The binder covers a strongly basic surface of a DUF488 domain-containing protein from a Pseudobdellovibrionaceae bacterium. The surface consists of an exposed loop and neighbouring helices rich in arginine. Structures and binding outcomes throughout are computed by a structure prediction model, and none is measured in an assay.

Target sequence: MKNLKIYTVGYEGQNIDDFVAGLKKKRVKMIADLRKNPLSRKPGFSKRRLAAALESVGIDYRHYPGLGVPSEWRQRARAGKMTRPEMFRRYEKQILPKHQEELAEIMSGIARPGYALLCYEADASDCHRRSVTEAIQRRARGRVEVVDLRIPPPKTGAR

Starting sequence of the 64-residue minibinder: MKEVIKKLIEILEKHRENLDDAEDETYDFLQEWLRKNGGEPGADDEFMDIVDAFYELKEIFEKQ

Co-folded model of the target and the binder:
């Protein structure tokens, strides 16, 4: 029996053109955006601009704000008032149980190849997308392989 | 920050029928905000606070 694959990817250190080209080269077909608040200082990565760039190369986009980390928790972690591991434990206990429909949609979508979860951090272990893939693996009883994509960063001197 | 919150509310009221347009205008507002304030100490944190405030307000507008 073949294992399904779910991909993860972060855009930390990327520009939009190289990121989208890298996703196409890796044969990504669907991006599930896990950011609660998808406005970014980085050009091209705010929700509507990102979706348009992905669609221009045939990559579908879906935003799952319910699977995002609450703003208050991110603010507390930024202020040093909560560690990031504590934030992820709270996310797993309090957010994921309330969003089982979204997890079920993702489970259905990974039946097709090239399904990737997106957030900011390059390292998946620094992002709640790790909590999501662990929940997906539990639902699938381990029959889903997680592939953390690394898109090469742009070279120095990028404009 | 009171002036920024007032502006965010104005943007959301203007685009009540399509809140994705409110996101786009907020993006444009934030680009101008960065031009004026982005070099100040704490600007990165303040930018994130403004984004968070926008989405909190947007949720209120979505619920009625």
């Amino acid at each position: 029996m073949k294992n399904l694959k779910i991909y993860t990817v972060g855009y930390e250190g990327q520009n939009i053109d190289d990121f989208v080209a890298g996703l196409k080269k890796k044969r990504v077909k669907m991006i599930a955006d896990l950011r609660k608040n998808p406005l970014s200082r980085k050009p091209g990565f705010s929700k509507r601009r990102l979706a348009a760039a992905l669609e221009s190369v045939g990559i579908d986009y879906r935003h799952y704000p319910g699977l995002g980390v609450p703003s208050e928790w991110r603010q507390r972690a930024r202020a040093g008032k909560m560690t990031r591991p504590e934030m992820f434990r709270r996310y797993e206990k309090q957010i994921l149980p309330k969003h089982q429909e979204e997890l079920a949609e993702i489970m259905s979508g990974i039946a097709r190849p090239g399904y990737a979860l997106l957030c900011y951090e390059a390292d998946a272990s620094d992002c709640h997308r790790r909590s999501v893939t662990e929940a997906i693996q539990r639902r699938a009883r381990g029959r889903v392989e997680v592939v953390d994509l690394r898109i090469p960063p742009p070279k120095t001197g990028a404009r | 920050m009171k002036e920024v919150i007032k502006k965010l509310i104005e943007i959301l009221e203007k685009h009540r029928e399509n809140l994705d347009d409110a996101e786009d205008e907020t993006y444009d507002f934030l680009q101008e905000w960065l031009r004026k304030n982005g070099g100040e100490p704490g600007a990165d944190d303040e930018f994130m606070d403004i984004v968070d405030a926008f989405y909190e307000l947007k949720e209120i507008f979505e619920k009625q």

The target's loop includes N37, P38, L39, S40, R41 and S46, with K47, R48 and R49 in one helix and S71, R74, Q75 and R78 in another. The binder meets them with its second and third helices. Each step alters the current lead, the best design so far, and is compared with it. All substitutions are in the binder.

## Step 1: Y27D+F47Y

The predicted consequence of Y27D+F47Y is strengthened binding. In helix 2, Y27 lies against target S46 and R49, whereas D27 hydrogen-bonds to S46, forms a salt bridge with R49 and touches L39. In helix 3, Y47 keeps the phenylalanine's packing on target S40 and R41 and adds hydrogen bonding to their backbone. Both substitutions supply polar partners, so either may contribute, and both are carried forward.

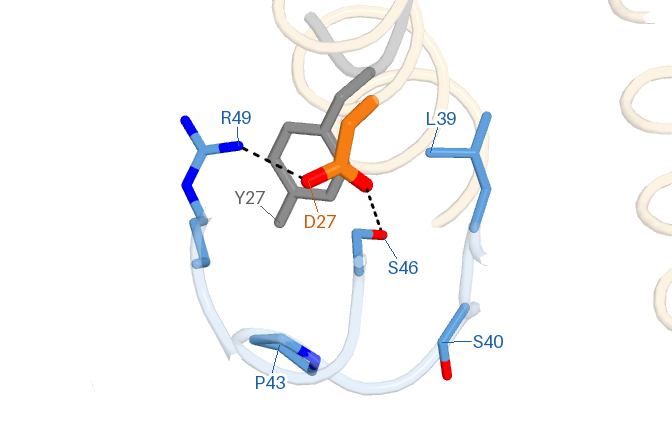
Y27D beside target L39, S46 and R49, with the old side chain gray, the new one orange and target residues blue. Only one of the repeated predictions is pictured each time, with dashes for its possible hydrogen bonds; only those that persist from model to model count as bonds in the text.

## Step 2: Q31R+A53I

In terms of binding the target, Q31R+A53I is predicted to make the binder superior to the current lead. Q31, in helix 2, hydrogen-bonds to the backbone of target S40, and the longer arginine reaches that of R41 too. Position 53 has no stable target contact before or after. Arginine is therefore the likelier cause, though it is not tested alone. This variant becomes the lead.

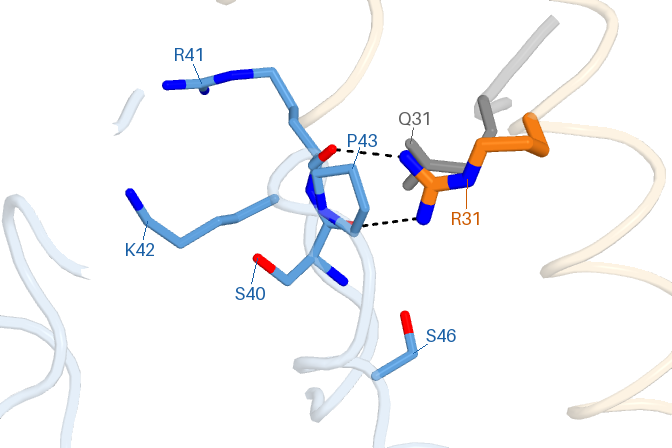
Q31R with target residues S40 to P43 and S46.

## Step 3: L34F+F54M

If the lead is edited by L34F+F54M, it is expected to bind less strongly. L34 rests against target R41, which phenylalanine only grazes, while position 54 stays marginal to target L39. Binder D44 and M48 also lose packing. The rigid ring may fit beside R41 less well than leucine, and the lead is retained.

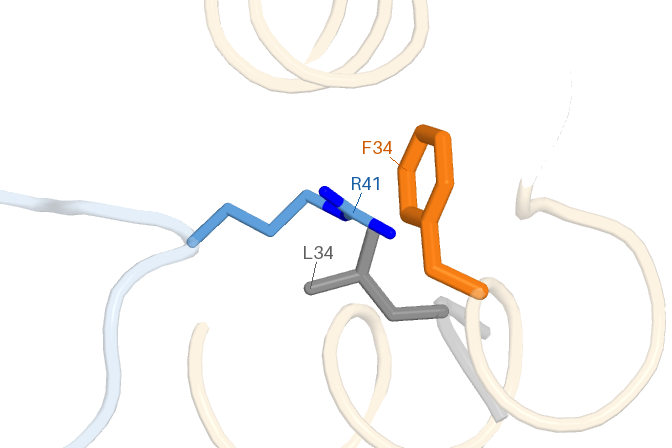
L34F next to target R41.

## Step 4: T26I+D27W+L34Y

Of the current lead and the T26I+D27W+L34Y variant, the better predicted binder is the lead, by a wide margin. The variant cannot be placed reliably on the target, so its contacts are unknown. Tryptophan replaces the aspartate bonded to target S46, and crowding there is plausible, but the larger side chains near target L39 and R41 could also be responsible.

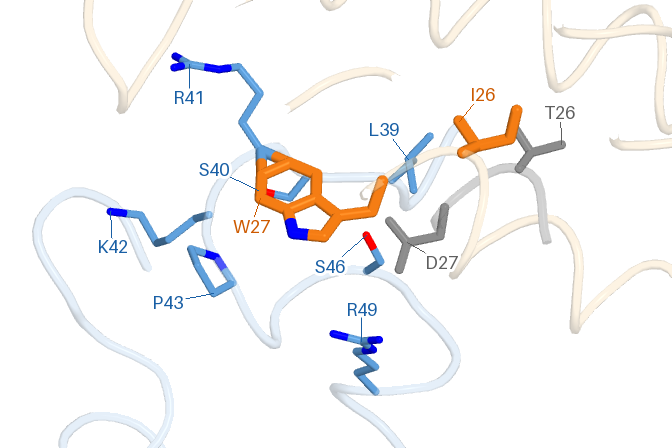
D27W and T26I with target L39, S46, R49 and nearby residues.

## Step 5: D24Y+M48E

Owing to D24Y+M48E, the modelled complex weakens greatly, and its arrangement becomes uncertain. Tyrosine removes the carboxylate that pairs D24 with target R48, and glutamate replaces a methionine packed on target R78. An acid near R78 looks complementary, yet the pair fails to benefit, and the two effects cannot be separated.

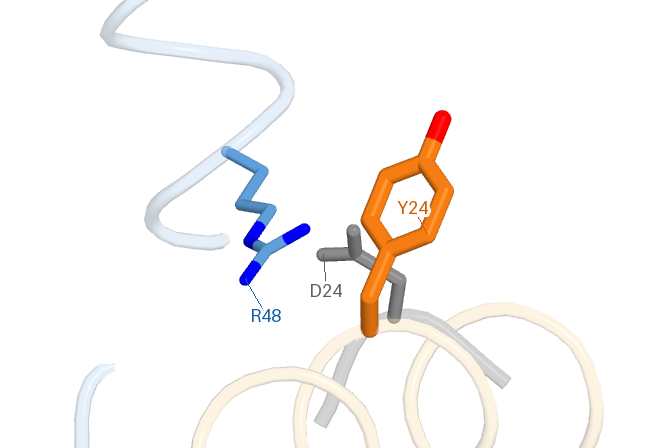
D24Y beside target R48.

## Step 6: D44S+D45S+V51A

D44S+D45S+V51A results in weaker predicted binding. Early in helix 3, serine reduces the salt bridge and packing of D44 with target R41 to a hydrogen bond, and S45 gives up a faint contact with target R78. A51 still meets target L39, with a smaller side chain. Lost charge or reduced hydrophobic surface may outweigh a new salt bridge from binder D52 to R78.

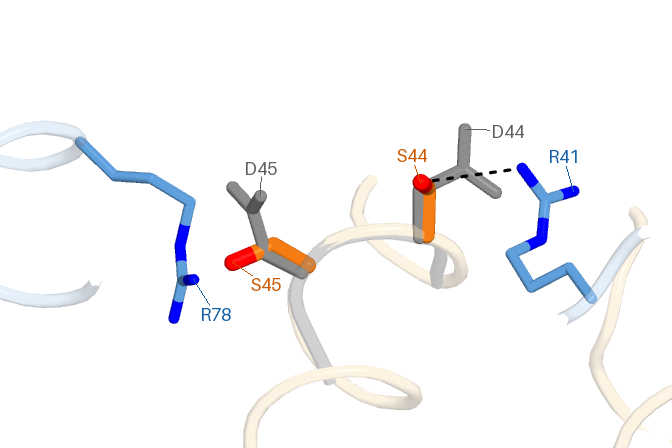
D44S and D45S with target R41 and R78.

## Step 7: D20E+D44P+M48R

For target binding, D20E+D44P+M48R presumably puts the binder ahead of the current lead. D20 scarcely reaches target K47, whereas the longer glutamate forms a salt bridge. P44 gives up the ionic bond to target R41 but keeps the packing, and proline often suits the start of a helix. Binder R48 lies along target R78, as methionine did, despite their like charges. Binder Y47 gains contact with target L39, while D49 loses its salt bridge to R78. All three substitutions are kept, with their individual shares unresolved.

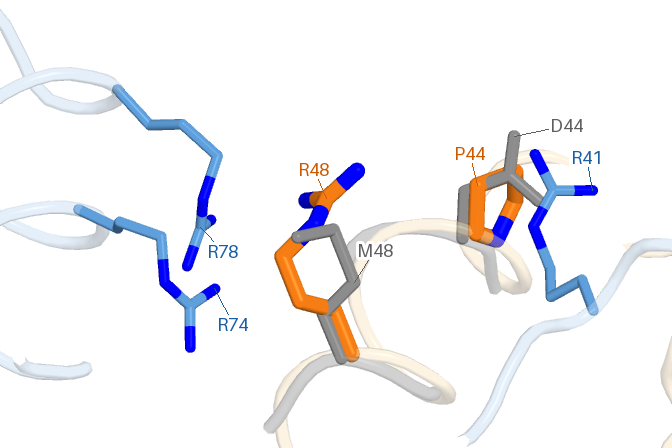
M48R and D44P with target R41, R74 and R78.

## Step 8: R31F+R48M

With R31F+R48M, the binder is expected to hold the target less strongly. Phenylalanine cannot donate the hydrogen bonds that R31 makes to the backbone of target S40 and R41, and it finds no lasting contact. Methionine still packs on target R78 and removes the like-charge pairing. The visible loss is thus at position 31, although the reversion at 48 may also matter.

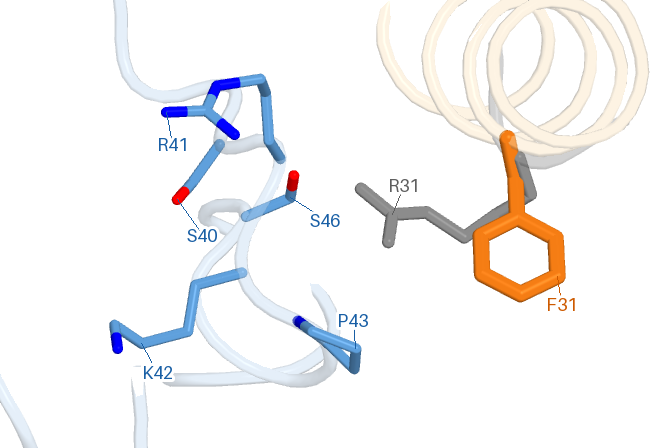
R31F with target residues S40 to P43 and S46.

## Step 9: E20M+L34D

Between the current lead and the E20M+L34D variant, the predictions strongly favor the lead. M20 abandons the salt bridge to target K47, while D34 keeps leucine's packing on target R41 and adds a salt bridge. Binder Y47 loses contact with target L39, and binder R31 comes close to the similarly charged target R49. A new ion pair apparently cannot offset these changes.

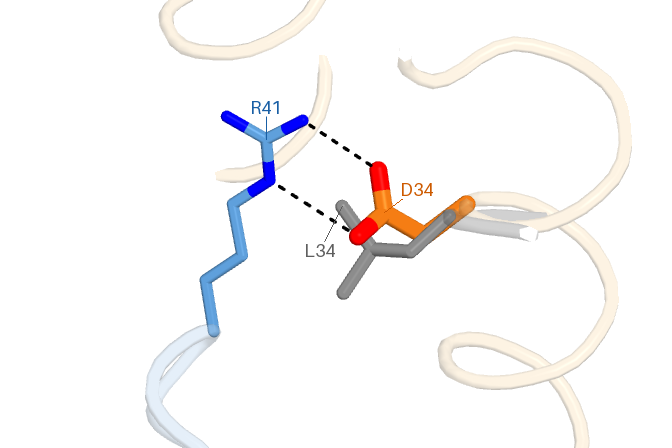
L34D next to target R41.

## Step 10: R31D+Y47L

R31D+Y47L greatly weakens the modelled complex, leaving no dependable binding geometry. Both original side chains hydrogen-bond to the backbone of target S40 and R41, and neither replacement is a suitable donor. Aspartate may also repel backbone carbonyl oxygens, despite the positive charge of the surrounding surface.

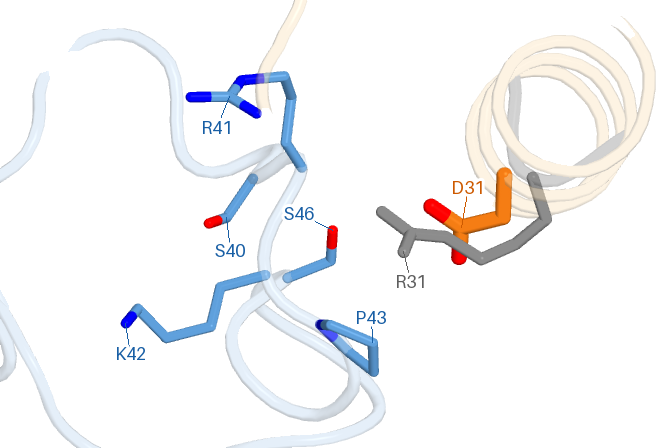
R31D, with the variant laid onto the earlier design's pose, near target S40 to P43.

## Step 11: R31W+Y47W

The computed consequence of R31W+Y47W is much weaker binding. W31 packs on target R41 and P43, and W47 on target L39, S40 and R41, but the backbone hydrogen bonds disappear. Binder V51 also loses target L39, and D52 loses target N37. Bulk seems a poor replacement for well-placed donors along this loop.

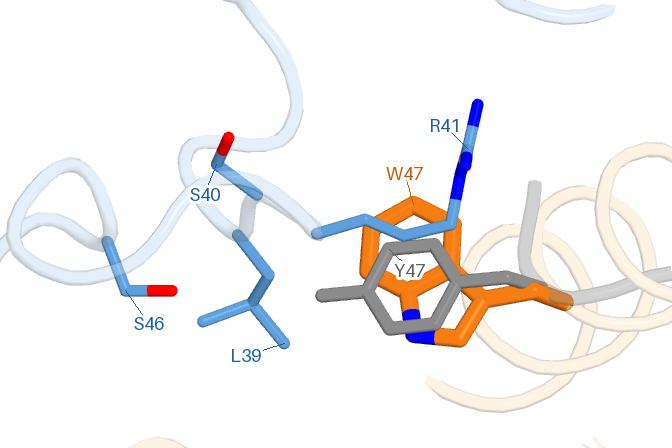
Y47W with target L39, S40, R41 and S46.

## Step 12: R31S+Y47H

In predicted binding, R31S+Y47H leaves the binder far inferior to the current lead. S31 merely brushes target R49, and H47 packs only on target R41. Both can donate hydrogen bonds but are probably too short to reach the loop backbone. The binder shifts, gaining some packing through helix 2 but losing the bonds from D24 to target R48 and from D52 to target N37.

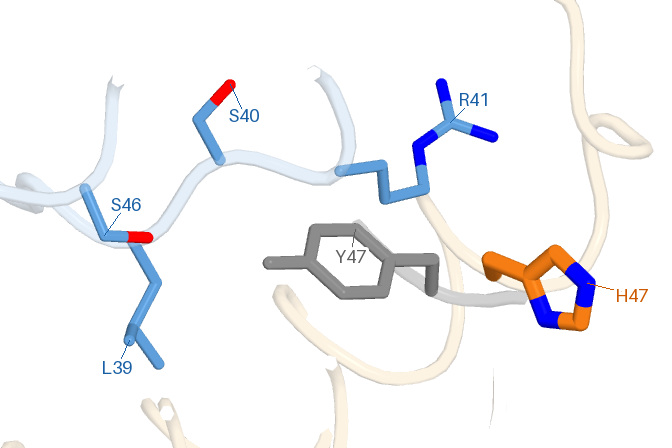
Y47H with target L39, S40, R41 and S46.

## Step 13: D49Y+D52Q

If D49Y+D52Q is introduced, the binder is predicted to bind less strongly. Position 49 stays peripheral, grazing target Q75 instead of R78. D52 hydrogen-bonds to target N37, S71 and Q75 and pairs with R74, whereas neutral glutamine keeps only the Q75 bond and packing on S71. The missing carboxylate is the likelier explanation.

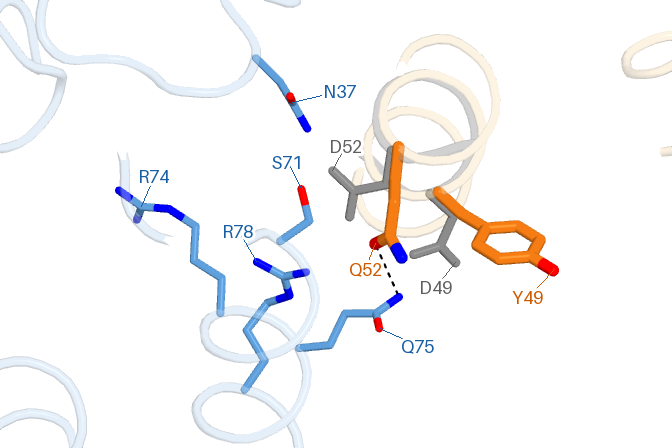
D52Q and D49Y with target N37, S71, R74, Q75 and R78.

## Step 14: P44H+R48D

Of the current lead and the P44H+R48D variant, the lead is by far the better predicted binder. No trustworthy complex emerges once the side chains packed on target R41 and R78 are replaced. As in step 5, an acid at binder position 48 accompanies a large loss, though again alongside another substitution.

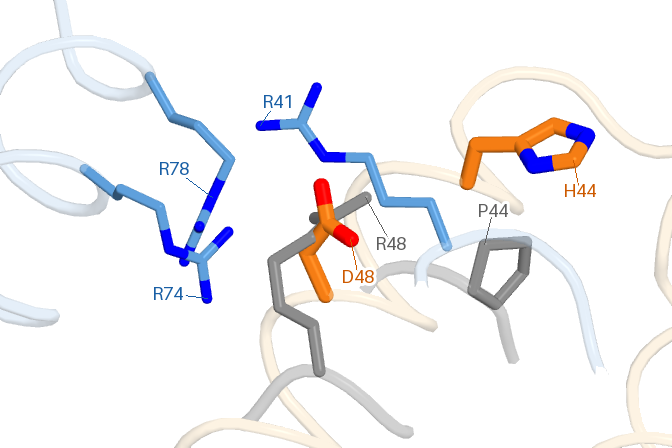
R48D and P44H with target R41, R74 and R78.

## Step 15: R31G+D52Y

Owing to R31G+D52Y, the complex is expected to weaken. Glycine has no side chain to reach the backbone of target S40 and R41. Y52 keeps packing on target S71 but none of the aspartate's polar bonds, and binder Y47 loses target L39. The contacts do not explain why the loss is milder than in some other steps.

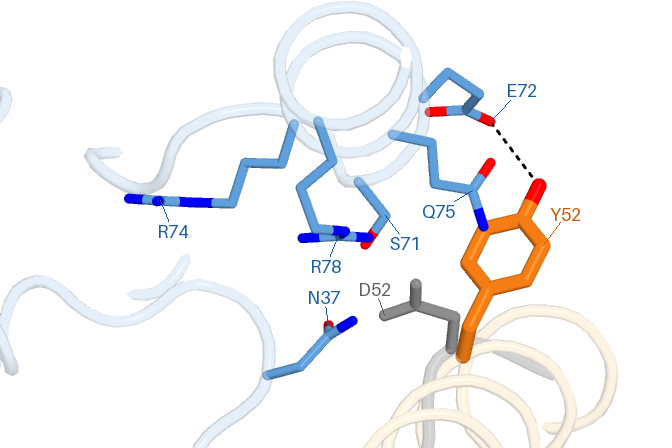
D52Y with target N37, S71, R74, Q75 and R78.

## Step 16: D27F+L30M+L34W

D27F+L30M+L34W brings a large fall in predicted binding, with no reliable placement of the binder. Phenylalanine cannot keep the hydrogen bond to target S46, L30 is only marginally in touch with target L39, and tryptophan replaces the leucine on target R41. As in step 4, aromatics at both 27 and 34 may crowd the loop.

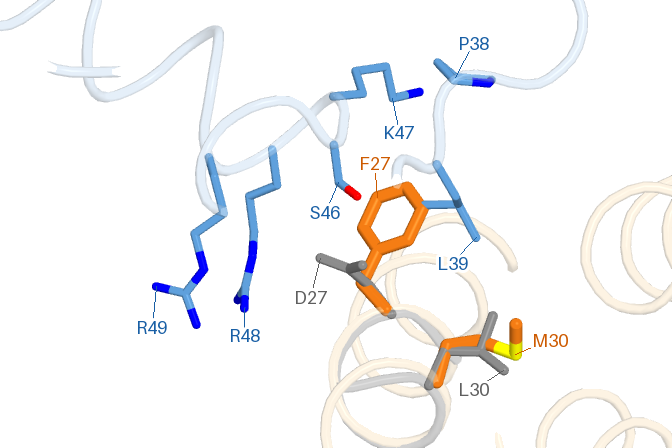
D27F and L30M, with the variant laid onto the earlier design's pose, near target L39, S46 and R49.

## Step 17: Y47F+R48P

As a ligand for the target, the Y47F+R48P variant presumably falls far below the current lead, and its position is uncertain. Y47F removes the hydroxyl that bonds to the backbone of target S40 and R41. The starting design tolerates F47, however, so proline may add considerable damage by distorting helix 3 and removing the long side chain beside target R78.

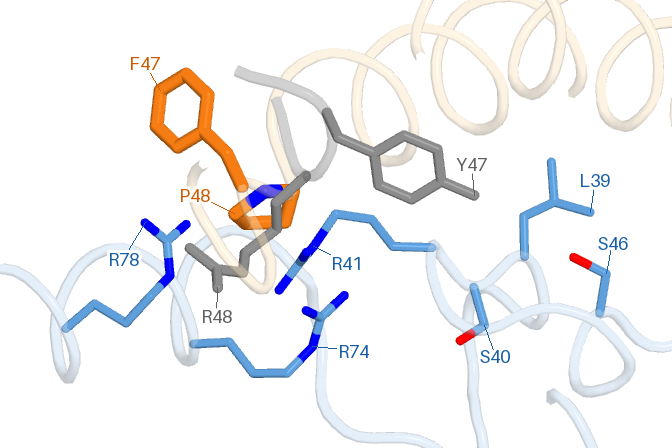
Y47F and R48P, with the variant laid onto the earlier design's pose, near target S40, R41 and R78.

## Step 18: E23K+R48S+D52V

If edited by E23K+R48S+D52V, the binder is expected to bind much less strongly, and no credible complex is obtained. Lysine reverses the charge facing target K47, serine shortens the side chain on target R78, and valine cannot sustain the polar network around target R74. Any of these could contribute.

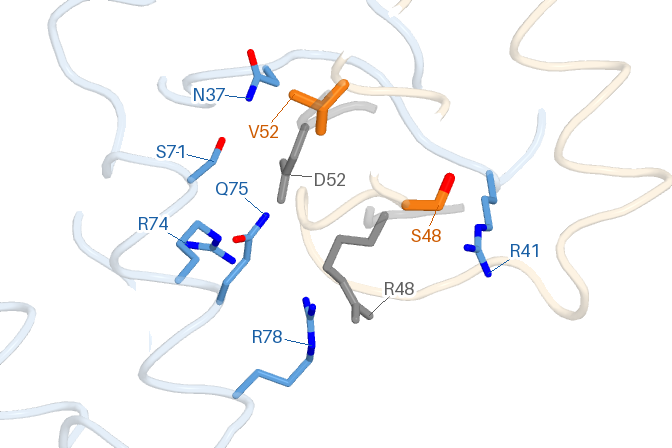
D52V and R48S with target N37, S71, R74, Q75 and R78.

## What the target asks of a binder

The best design is that of step 7, which carries D20E+Y27D+Q31R+D44P+F47Y+M48R+A53I. Its interface is modelled with confidence, and it is predicted to bind far better than the starting design.

Final sequence: MKEVIKKLIEILEKHRENLEDAEDETDDFLREWLRKNGGEPGAPDEYRDIVDIFYELKEIFEKQ

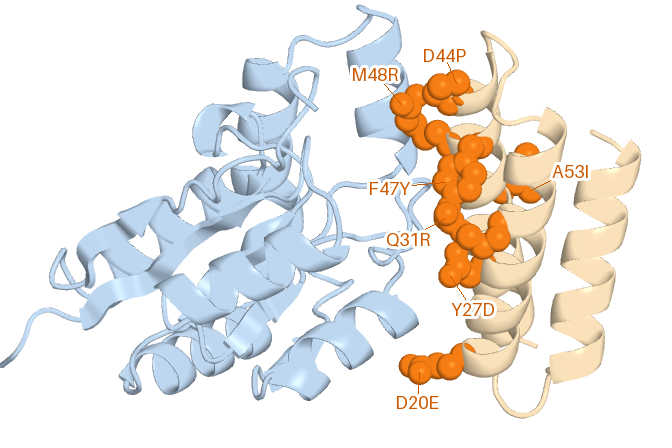
The final complex, with the target pale blue, the binder pale orange and the side chains that differ from the start as orange spheres.

The predictions favor an acidic face on helix 2, with E20 and E23 meeting target K47, D24 meeting target R48, D28 meeting target R48 and R49, and D27 bonded to target S46. The backbone of target S40 and R41 appears to need long hydrogen-bond donors, supplied by R31 and Y47. D52 provides a compact carboxylate for target N37, S71, R74 and Q75. Around these, L34 and P44 pack on target R41, V51 and Y55 on target L39, and a long side chain at binder position 48, preferably arginine, on target R78.

The predictions disfavor removing those donors or the acids at 20, 23, 24 and 52, placing aromatics at 27 and 34, and putting acidic or short residues at 48. Because every step combines substitutions, these preferences remain inferences. Together they suggest that negative charge helps where it has a well-placed partner, but does not replace hydrogen bonds to the loop backbone.